# Minibinder design review: the DUF2846 domain-containing protein from Thalassotalea

Target sequence: MKLTKPLAIALFGFMPFVSFADDNSEQATAQAAELSNQCGVVSIYKRPPENKNIYWVNINTVDGVPVGSGSHTFQLSPGLHKIKVVEQITDSYFTRRRGKMLNYKVFEINVEPNKKYYLGAKYLRKHRSKLTTGEYWEPIIWKTSDRDCEI

Starting binder: MLNFEIVDLKTKKTIPFQAASFEEAREKKRELVAKHGLDRKKVRLIILAKKDGTEIKILFLDPEDQ

Backbone model:
Amino acid sequence: MKLTKPLAIALFGFMPFVSFADDNSEQATAQAAELSNQCGVVSIYKRPPENKNIYWVNINTVDGVPVGSGSHTFQLSPGLHKIKVVEQITDSYFTRRRGKMLNYKVFEINVEPNKKYYLGAKYLRKHRSKLTTGEYWEPIIWKTSDRDCEI
Amino acid sequence: MLNFEIVDLKTKKTIPFQAASFEEAREKKRELVAKHGLDRKKVRLIILAKKDGTEIKILFLDPEDQ
Repeated sequence: MKLTKPLAIALFGFMPFVSFADDNSEQATAQAAELSNQCGVVSIYKRPPENKNIYWVNINTVDGVPVGSGSHTFQLSPGLHKIKVVEQITDSYFTRRRGKMLNYKVFEINVEPNKKYYLGAKYLRKHRSKLTTGEYWEPIIWKTSDRDCEI
Repeated sequence: MLNFEIVDLKTKKTIPFQAASFEEAREKKRELVAKHGLDRKKVRLIILAKKDGTEIKILFLDPEDQ
């Protein structure tokens, strides 16, 4: 592997070099405004590739804060966030067996500035009978794009 | 009670408020948008929470305002 294998990136990718801009009040104001606008975006609002066994999720909580139905996109500060999600797998054979069961999972994501992360449910077909333990799925980031702080 | 604010993206001004739940906060957002004549497509709801003792802001992009 020529690239890093771990999807979790250790903490401090956000330490942009804080320049010692002395007294450039305009420059300091612009930098302060830029820092106050630092964000990443987490979204469930993009059709996942079902041909790769990736399905929709719904978001239940963000950092322990309950969010309502229809919540699909959040702008978060850089750093670690915990997002509680539930799969919306639509495979017809599987849905007949799962019924209305809800298997929530907590997904930890290290949000980088100016990144948009698309969440999905990876369906693990070989574990499709393991309903009560939830081993049939895992939350994943299936797409990342640049500079989508404003959806 | 939970802490929230709305932000007007045009002016960057915020209006803080409290609500018992996220859904109640969305209702309060609608009221504040109407009261202050804001453009609902340029307003965001911010959840003020604590994570490991540190205050954090979660900006919600409400589909009804898109």

All structures and outcomes described here are computed predictions, not measurements.

## The binder's helix and the strands and loop around the site

The first variant changes Phe22 to Trp in the binder's first helix and Lys51 to Leu in its third strand, and it ranks lower than the starting design. Originally, Phe22 rests on the target's Val67 and Gly68, while Lys51 lies against target Asp63 and hydrogen-bonds to the backbone of target Leu80. The variant cannot be placed reliably on the target. Tryptophan may be too bulky, and a leucine side chain cannot donate a hydrogen bond, but the two effects are not separated. The starting design remains the parent, meaning the best design so far, from which the next variant is made.

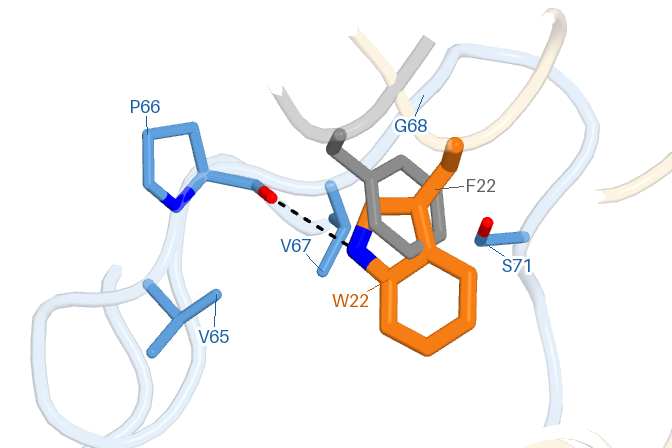
Phe22 to Trp near target Val67, Gly68 and Ser71, with the old side chain in gray, the new one in orange and target residues in blue. Each close-up shows one of several predicted models, with close polar atoms joined by dashes; the description keeps to bonds found in a majority of the models.

Lys12 to Arg, in the second strand, leaves the ranking about where it was. The lysine has no stable contact with the target, and the arginine only grazes the target's Glu150 and Ile151, while binder Ile47 loses its contact with target Val65. Exchanging positive side chains at the rim seems to matter little, and Lys12 stays.

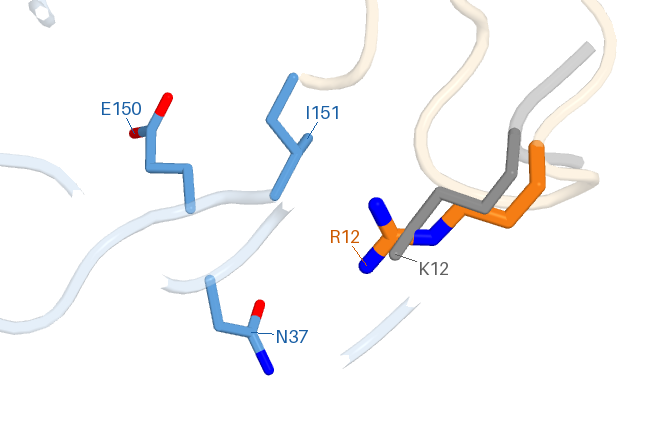
Lys12 to Arg, shown with target Asn37, Glu150 and Ile151.

With Lys57 to Leu in the fourth strand and Pro63 to Tyr in the loop after it, the modelled interaction gets much weaker. In the parent, Lys57 just brushes target Gln75 and Pro63 sits against target His72; the variant has no dependable pose. Replacing a compact, rigid proline with a large aromatic residue could disturb the loop, although the change at position 57 may also contribute. Neither is kept.

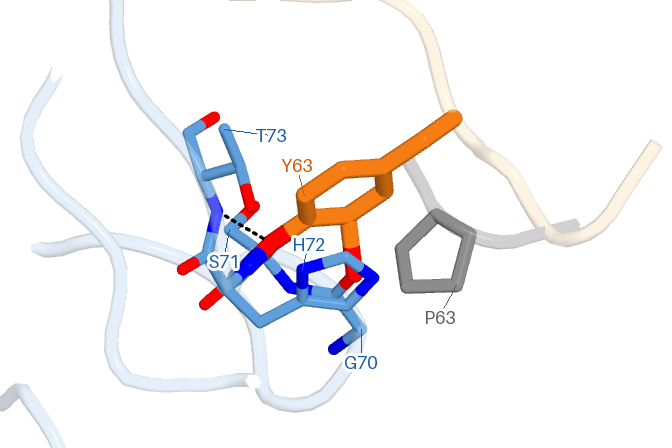
Pro63 to Tyr beside the target segment from Gly70 to Thr73.

Ala49 to Asn in the third strand, paired with Gln66 to Phe at the binder's C-terminus, scores far below the parent. Ala49 makes only glancing contact with target Val65 and Gln66 has no steady partner, yet the variant no longer docks convincingly. These sparse contacts do not explain so large a drop. Both changes are discarded.

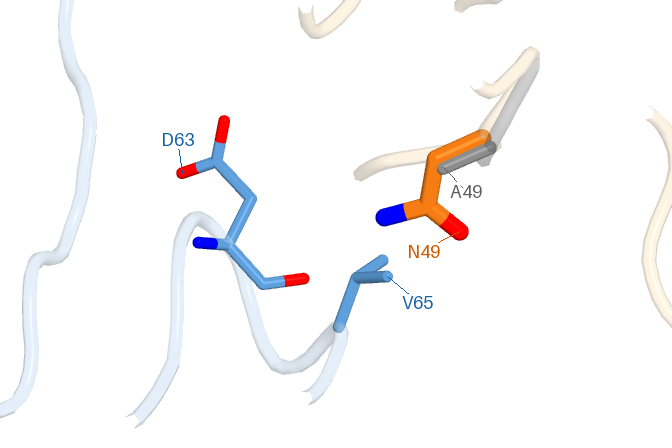
Ala49 to Asn, laid onto the parent's pose, with target Asp63 and Val65.

Phe22 to Leu, on its own, is expected to give a much stronger binder. The phenylalanine touches the target's Val67 and Gly68, whereas the leucine keeps only Val67. Elsewhere, binder Arg26 gains a hydrogen bond to target Ser71, Ile56 meets target Val65 and Leu61 meets target Val41, although Lys51 loses its bond to the target's Leu80 backbone. A smaller, more adaptable side chain plausibly lets the helix settle against this target loop and improves the fit further away. This variant becomes the parent.

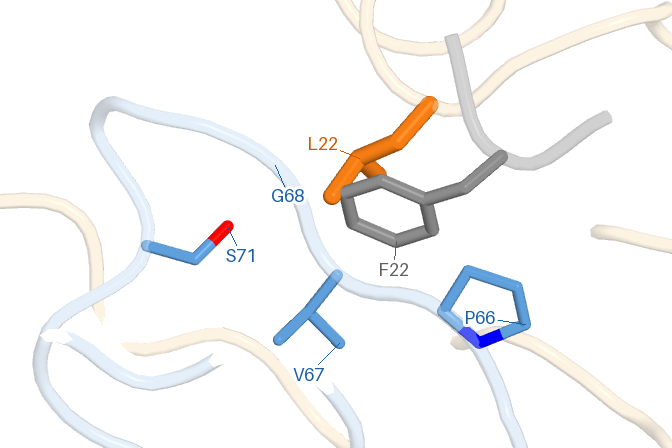
Phe22 to Leu, with target Pro66, Val67, Gly68 and Ser71.

## The strand pairing at target Thr73 and Gln75, and its flanks

Changing Leu61 to Lys, just past the binder's fourth strand, makes the modelled interaction far weaker. Leu61 forms a backbone hydrogen bond with target Thr73, and its side chain nestles among the target's Val41, Thr73 and Glu150. With lysine, no reliable pose emerges. Although Glu150 offers an opposite charge, the site appears to need a branched, nonpolar side chain, so Leu61 is retained.

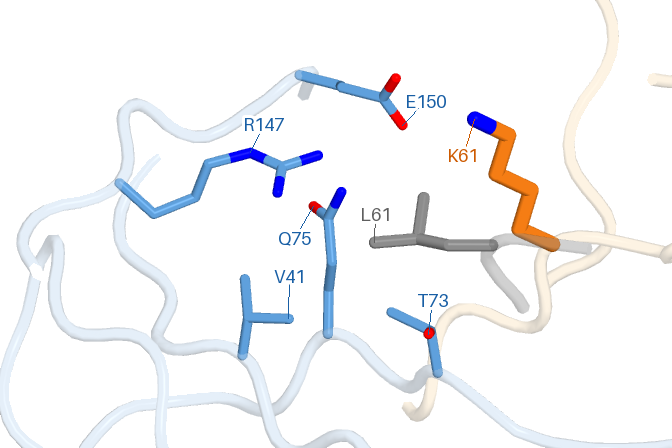
Leu61 to Lys among target Val41, Thr73, Gln75, Arg147 and Glu150.

Lys51 to Arg, in the third strand, ranks lower than the parent. In this background both side chains merely skim the target's Asp63 and Gly64, and both are positive. The contacts offer no explanation for the loss, and the change is dropped.

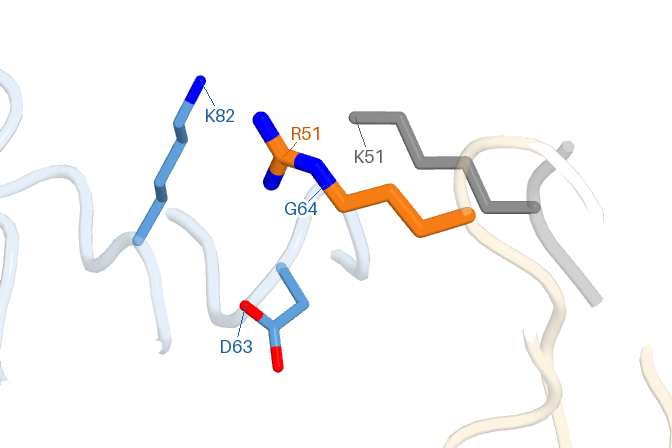
Lys51 to Arg near target Asp63, Gly64 and Lys82.

A variant combining Arg44 to Phe in the third strand with Leu59 to Asn in the fourth is expected to be a much weaker binder. Arg44 forms a salt bridge with target Glu150, which the phenylalanine gives up to lie against target Gln75. Asn59 keeps the leucine's backbone hydrogen bond with Gln75 and its contacts with the target's Gln75 and Ile151, and adds another hydrogen bond to Gln75.

The binder also shifts. Its Ile56 and Lys57 reach target Ser77 and Lys51 regains the target's Leu80 backbone, but Ile56 and Ile58 come away from target Val65, and Ile58 from target Phe74. The new, largely polar contacts apparently do not repay the lost salt bridge and hydrophobic packing. Neither change can be blamed alone, and neither is carried forward.

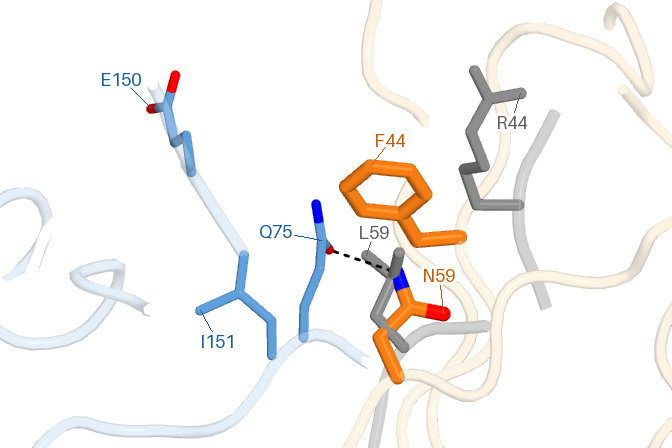
Leu59 to Asn and Arg44 to Phe, with target Gln75, Glu150 and Ile151.

Leu61 to Pro scores far below the parent and is set aside. The leucine's contacts with the target's Val41, Thr73 and Glu150 give way to an uncertain placement. Proline lacks a backbone NH and restricts the chain's shape, so it probably disrupts the pairing with Thr73 as well as covering less of the surface.

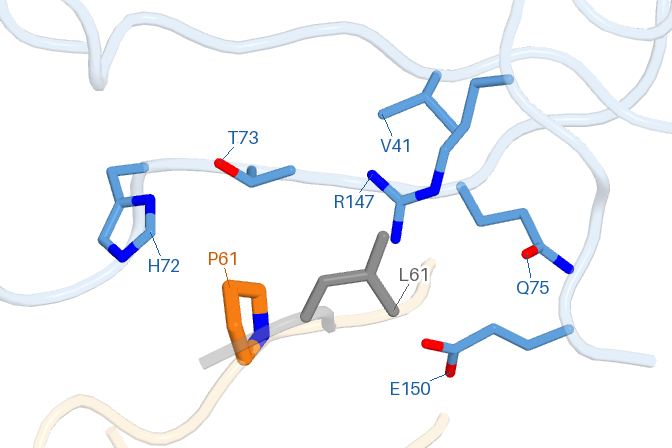
Leu61 to Pro, laid onto the parent's pose, with target residues including Val41, Thr73 and Glu150.

In the helix, Leu22 to Arg ranks about level with the parent. Arginine preserves the contact with target Val67 and also touches and hydrogen-bonds to target Ser71, while binder Arg26 loses its own bond to that serine. One bond seems simply to replace another, with arginine's flexible carbon chain standing in for leucine. The parent keeps Leu22.

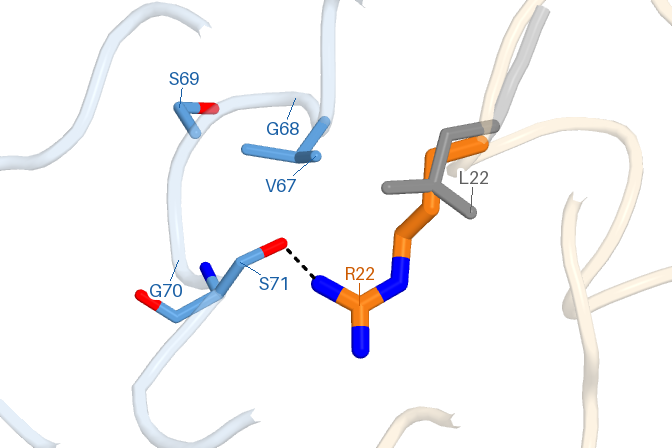
Leu22 to Arg along the target loop from Val67 to Ser71.

Leu61 to Asp is expected to make a far weaker binder. The variant finds no trustworthy pose to replace the leucine's fit against the target's Val41, Thr73 and Glu150. Aspartate is short, costly to remove from water and potentially repelled by Glu150. Since lysine also fares badly, the loss of nonpolar packing is the likelier common cause, and leucine stays.

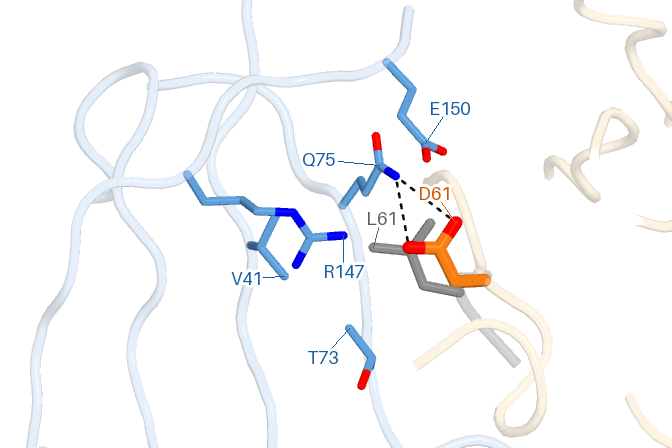
Leu61 to Asp, shown with target Val41, Thr73, Gln75, Arg147 and Glu150.

The modelled interaction gets much weaker with Leu59 to Glu in the fourth strand. Leu59 pairs its backbone with target Gln75 and lays its side chain against that residue and target Ile151. The glutamate variant has no well-defined position on the target, perhaps because it brings a negative charge to a nonpolar contact close to target Glu150. The parent is unchanged.

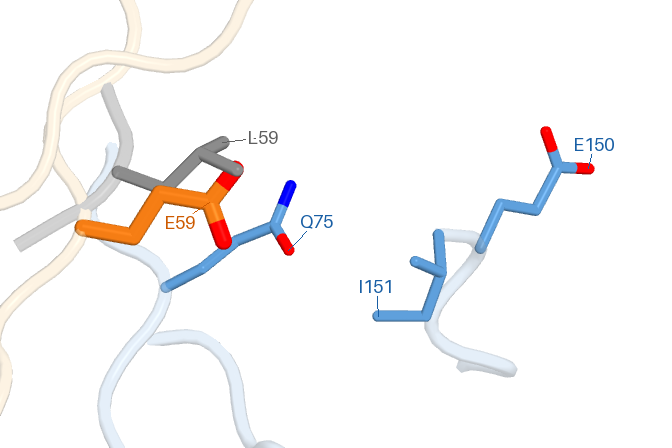
Leu59 to Glu beside target Gln75, Glu150 and Ile151.

## Around target Asp63 and along the binder's fourth strand

Lys51 to Thr makes no appreciable difference by the score. Lysine lightly touches the target's Asp63 and Gly64, threonine just reaches Asp63, and binder Leu61 picks up a contact with target Gln75. A long, positive side chain thus seems dispensable here in this parent, but with nothing gained, Lys51 remains.

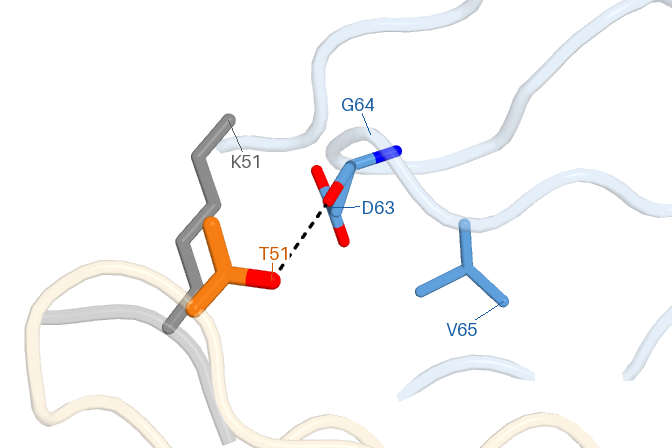
Lys51 to Thr near target Asp63, Gly64 and Val65.

Ile56 to Tyr, in the fourth strand, scores above the parent. Isoleucine lies against the target's Asp63 and Val65. Tyrosine trades Val65 for the target's Ser77 and His81, stays against Asp63, and hydrogen-bonds to both Asp63 and His81. Binder Lys51 also recovers its packing against Asp63 and its bond to the target's Leu80 backbone, and Arg26 bonds to the backbone of target Ser69. A ring tipped with a hydroxyl appears to suit this partly polar patch, supplying both a broad surface and a bonding partner. The new parent carries Leu22 and Tyr56.

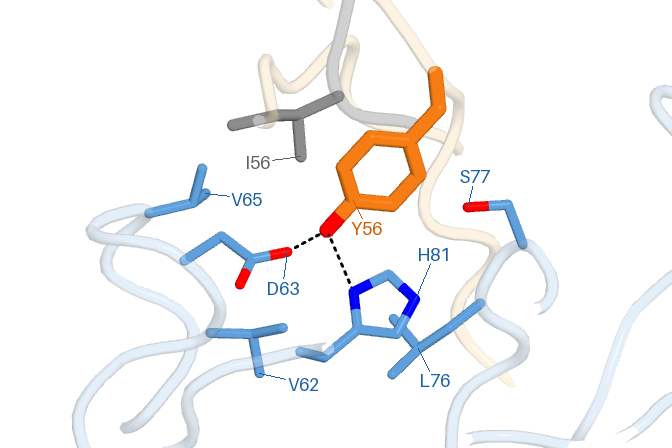
Ile56 to Tyr, with target residues including Asp63, Val65, Ser77 and His81.

Leu59 to Glu, now made in the Tyr56 parent, again ranks far lower. Leucine still holds the backbone bond to target Gln75 and the contacts with Gln75 and target Ile151, and glutamate again leaves the docking unresolved. The gain at position 56 evidently cannot offset an acidic residue here, so Leu59 is kept.

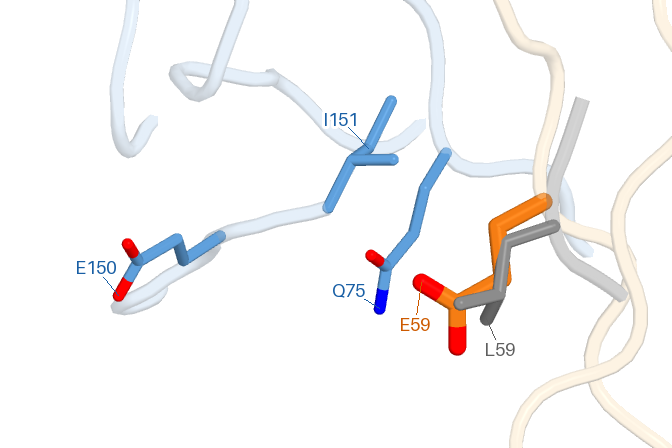
Leu59 to Glu in the Tyr56 background, with target Gln75, Glu150 and Ile151.

Phe60 to His in the fourth strand, together with Gln66 to Trp at the C-terminus, is superior by the score. Phe60 leans on the target's Val67 and Ser71, whereas histidine hydrogen-bonds to Ser71 and rests against target Phe74. Position 66 stays marginal: glutamine grazes the target's Arg147 and Glu150, and tryptophan only Glu150.

Binder Leu22 and Ile47 also come into contact with Phe74, and Arg44 adds packing against Glu150. In exchange, Arg26 loses its bond to target Ser69, Ile47 leaves target Val65, and Lys51 no longer presses on target Asp63. The contacts suggest that a smaller, polar ring lets the binder gather around Phe74, but neither change is tested alone, so the gain belongs to the pair. Both pass into the parent.

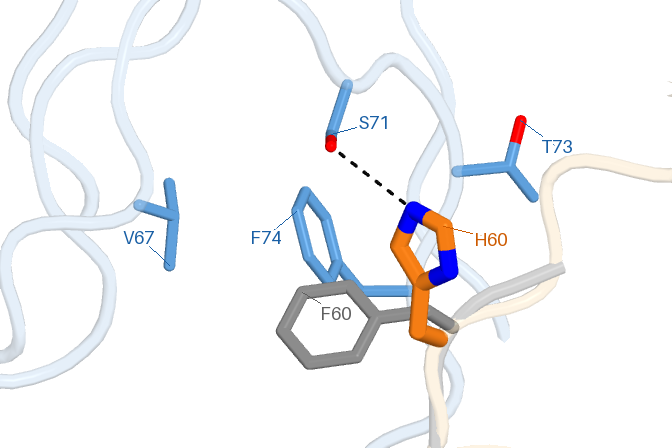
Phe60 to His among target Val67, Ser71, Thr73 and Phe74.

With Tyr56 to Leu, the design is expected to be a much weaker binder. In the parent, tyrosine hydrogen-bonds to target Asp63 and lies against it and target His81; the leucine variant has no credible pose. Losing the hydroxyl and the ring's reach probably matters. Earlier designs dock with isoleucine here, however, so leucine's particular shape or the altered background may add to the penalty. Tyr56 is retained.

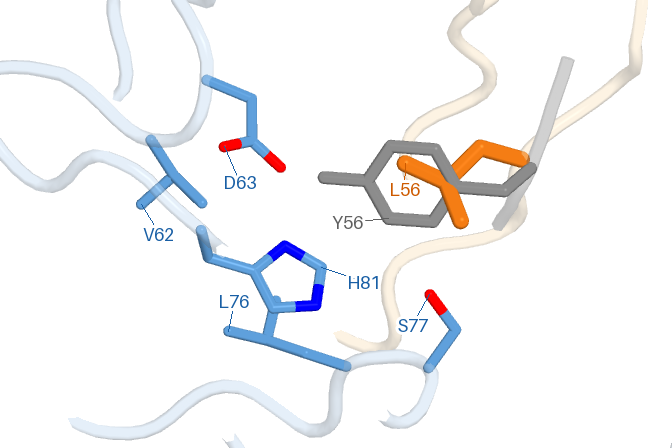
Tyr56 to Leu, laid onto the parent's pose, with target Val62, Asp63, Leu76, Ser77 and His81.

## The whole interface

The best design carries Phe22 to Leu, Ile56 to Tyr, Phe60 to His and Gln66 to Trp. It ranks far higher than the starting design, and its interface is predicted with confidence.

Final binder: MLNFEIVDLKTKKTIPFQAASLEEAREKKRELVAKHGLDRKKVRLIILAKKDGTEYKILHLDPEDW

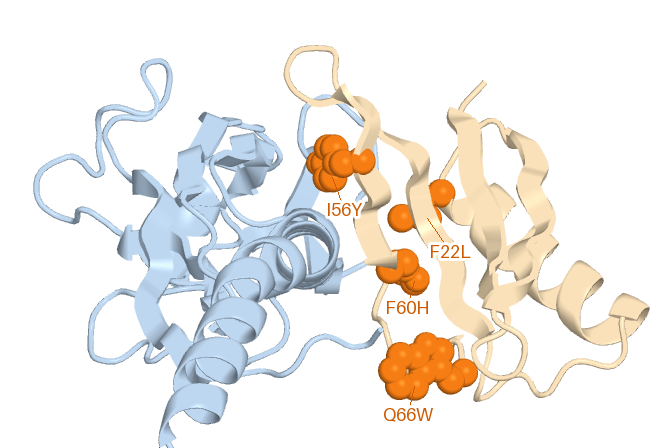
The final complex, with the target in pale blue, the binder in pale orange and the side chains that differ from the start as orange spheres.

The predictions favor a binder that pairs with the target strand running from Thr73 to Leu76, through backbone hydrogen bonds from Leu59 to target Gln75 and from Leu61 to target Thr73. Leucine is the preferred side chain of those tried at both positions, covering the target's Ile151 and Val41 respectively. Around target Phe74, the best model places the binder's nonpolar Leu22, Ile47 and Ile58 alongside His60, whose ring also bonds to target Ser71. His60 is supported only in combination with Trp66, and Ile47 and Ile58 are never varied.

On the flanks, the predictions favor tyrosine at binder position 56, facing the target's Asp63 and His81, and a flexible, nonaromatic side chain at position 22 against target Val67, where leucine and arginine do about equally well. The best model also has a salt bridge from binder Arg44 to target Glu150 and hydrogen bonds from binder Asp62 and Glu64 to target His72, though their individual worth is untested. The changes tried at binder positions 12 and 51 bring no predicted gain.

The clearest things to avoid, by these predictions, are a charge or a proline at binder position 61, glutamate at 59, leucine at 56 and phenylalanine at 22, with a smaller penalty for arginine at 51. An added hydrogen bond is not enough to raise a design's rank, and appears to help only when the nonpolar packing along the paired strands is preserved.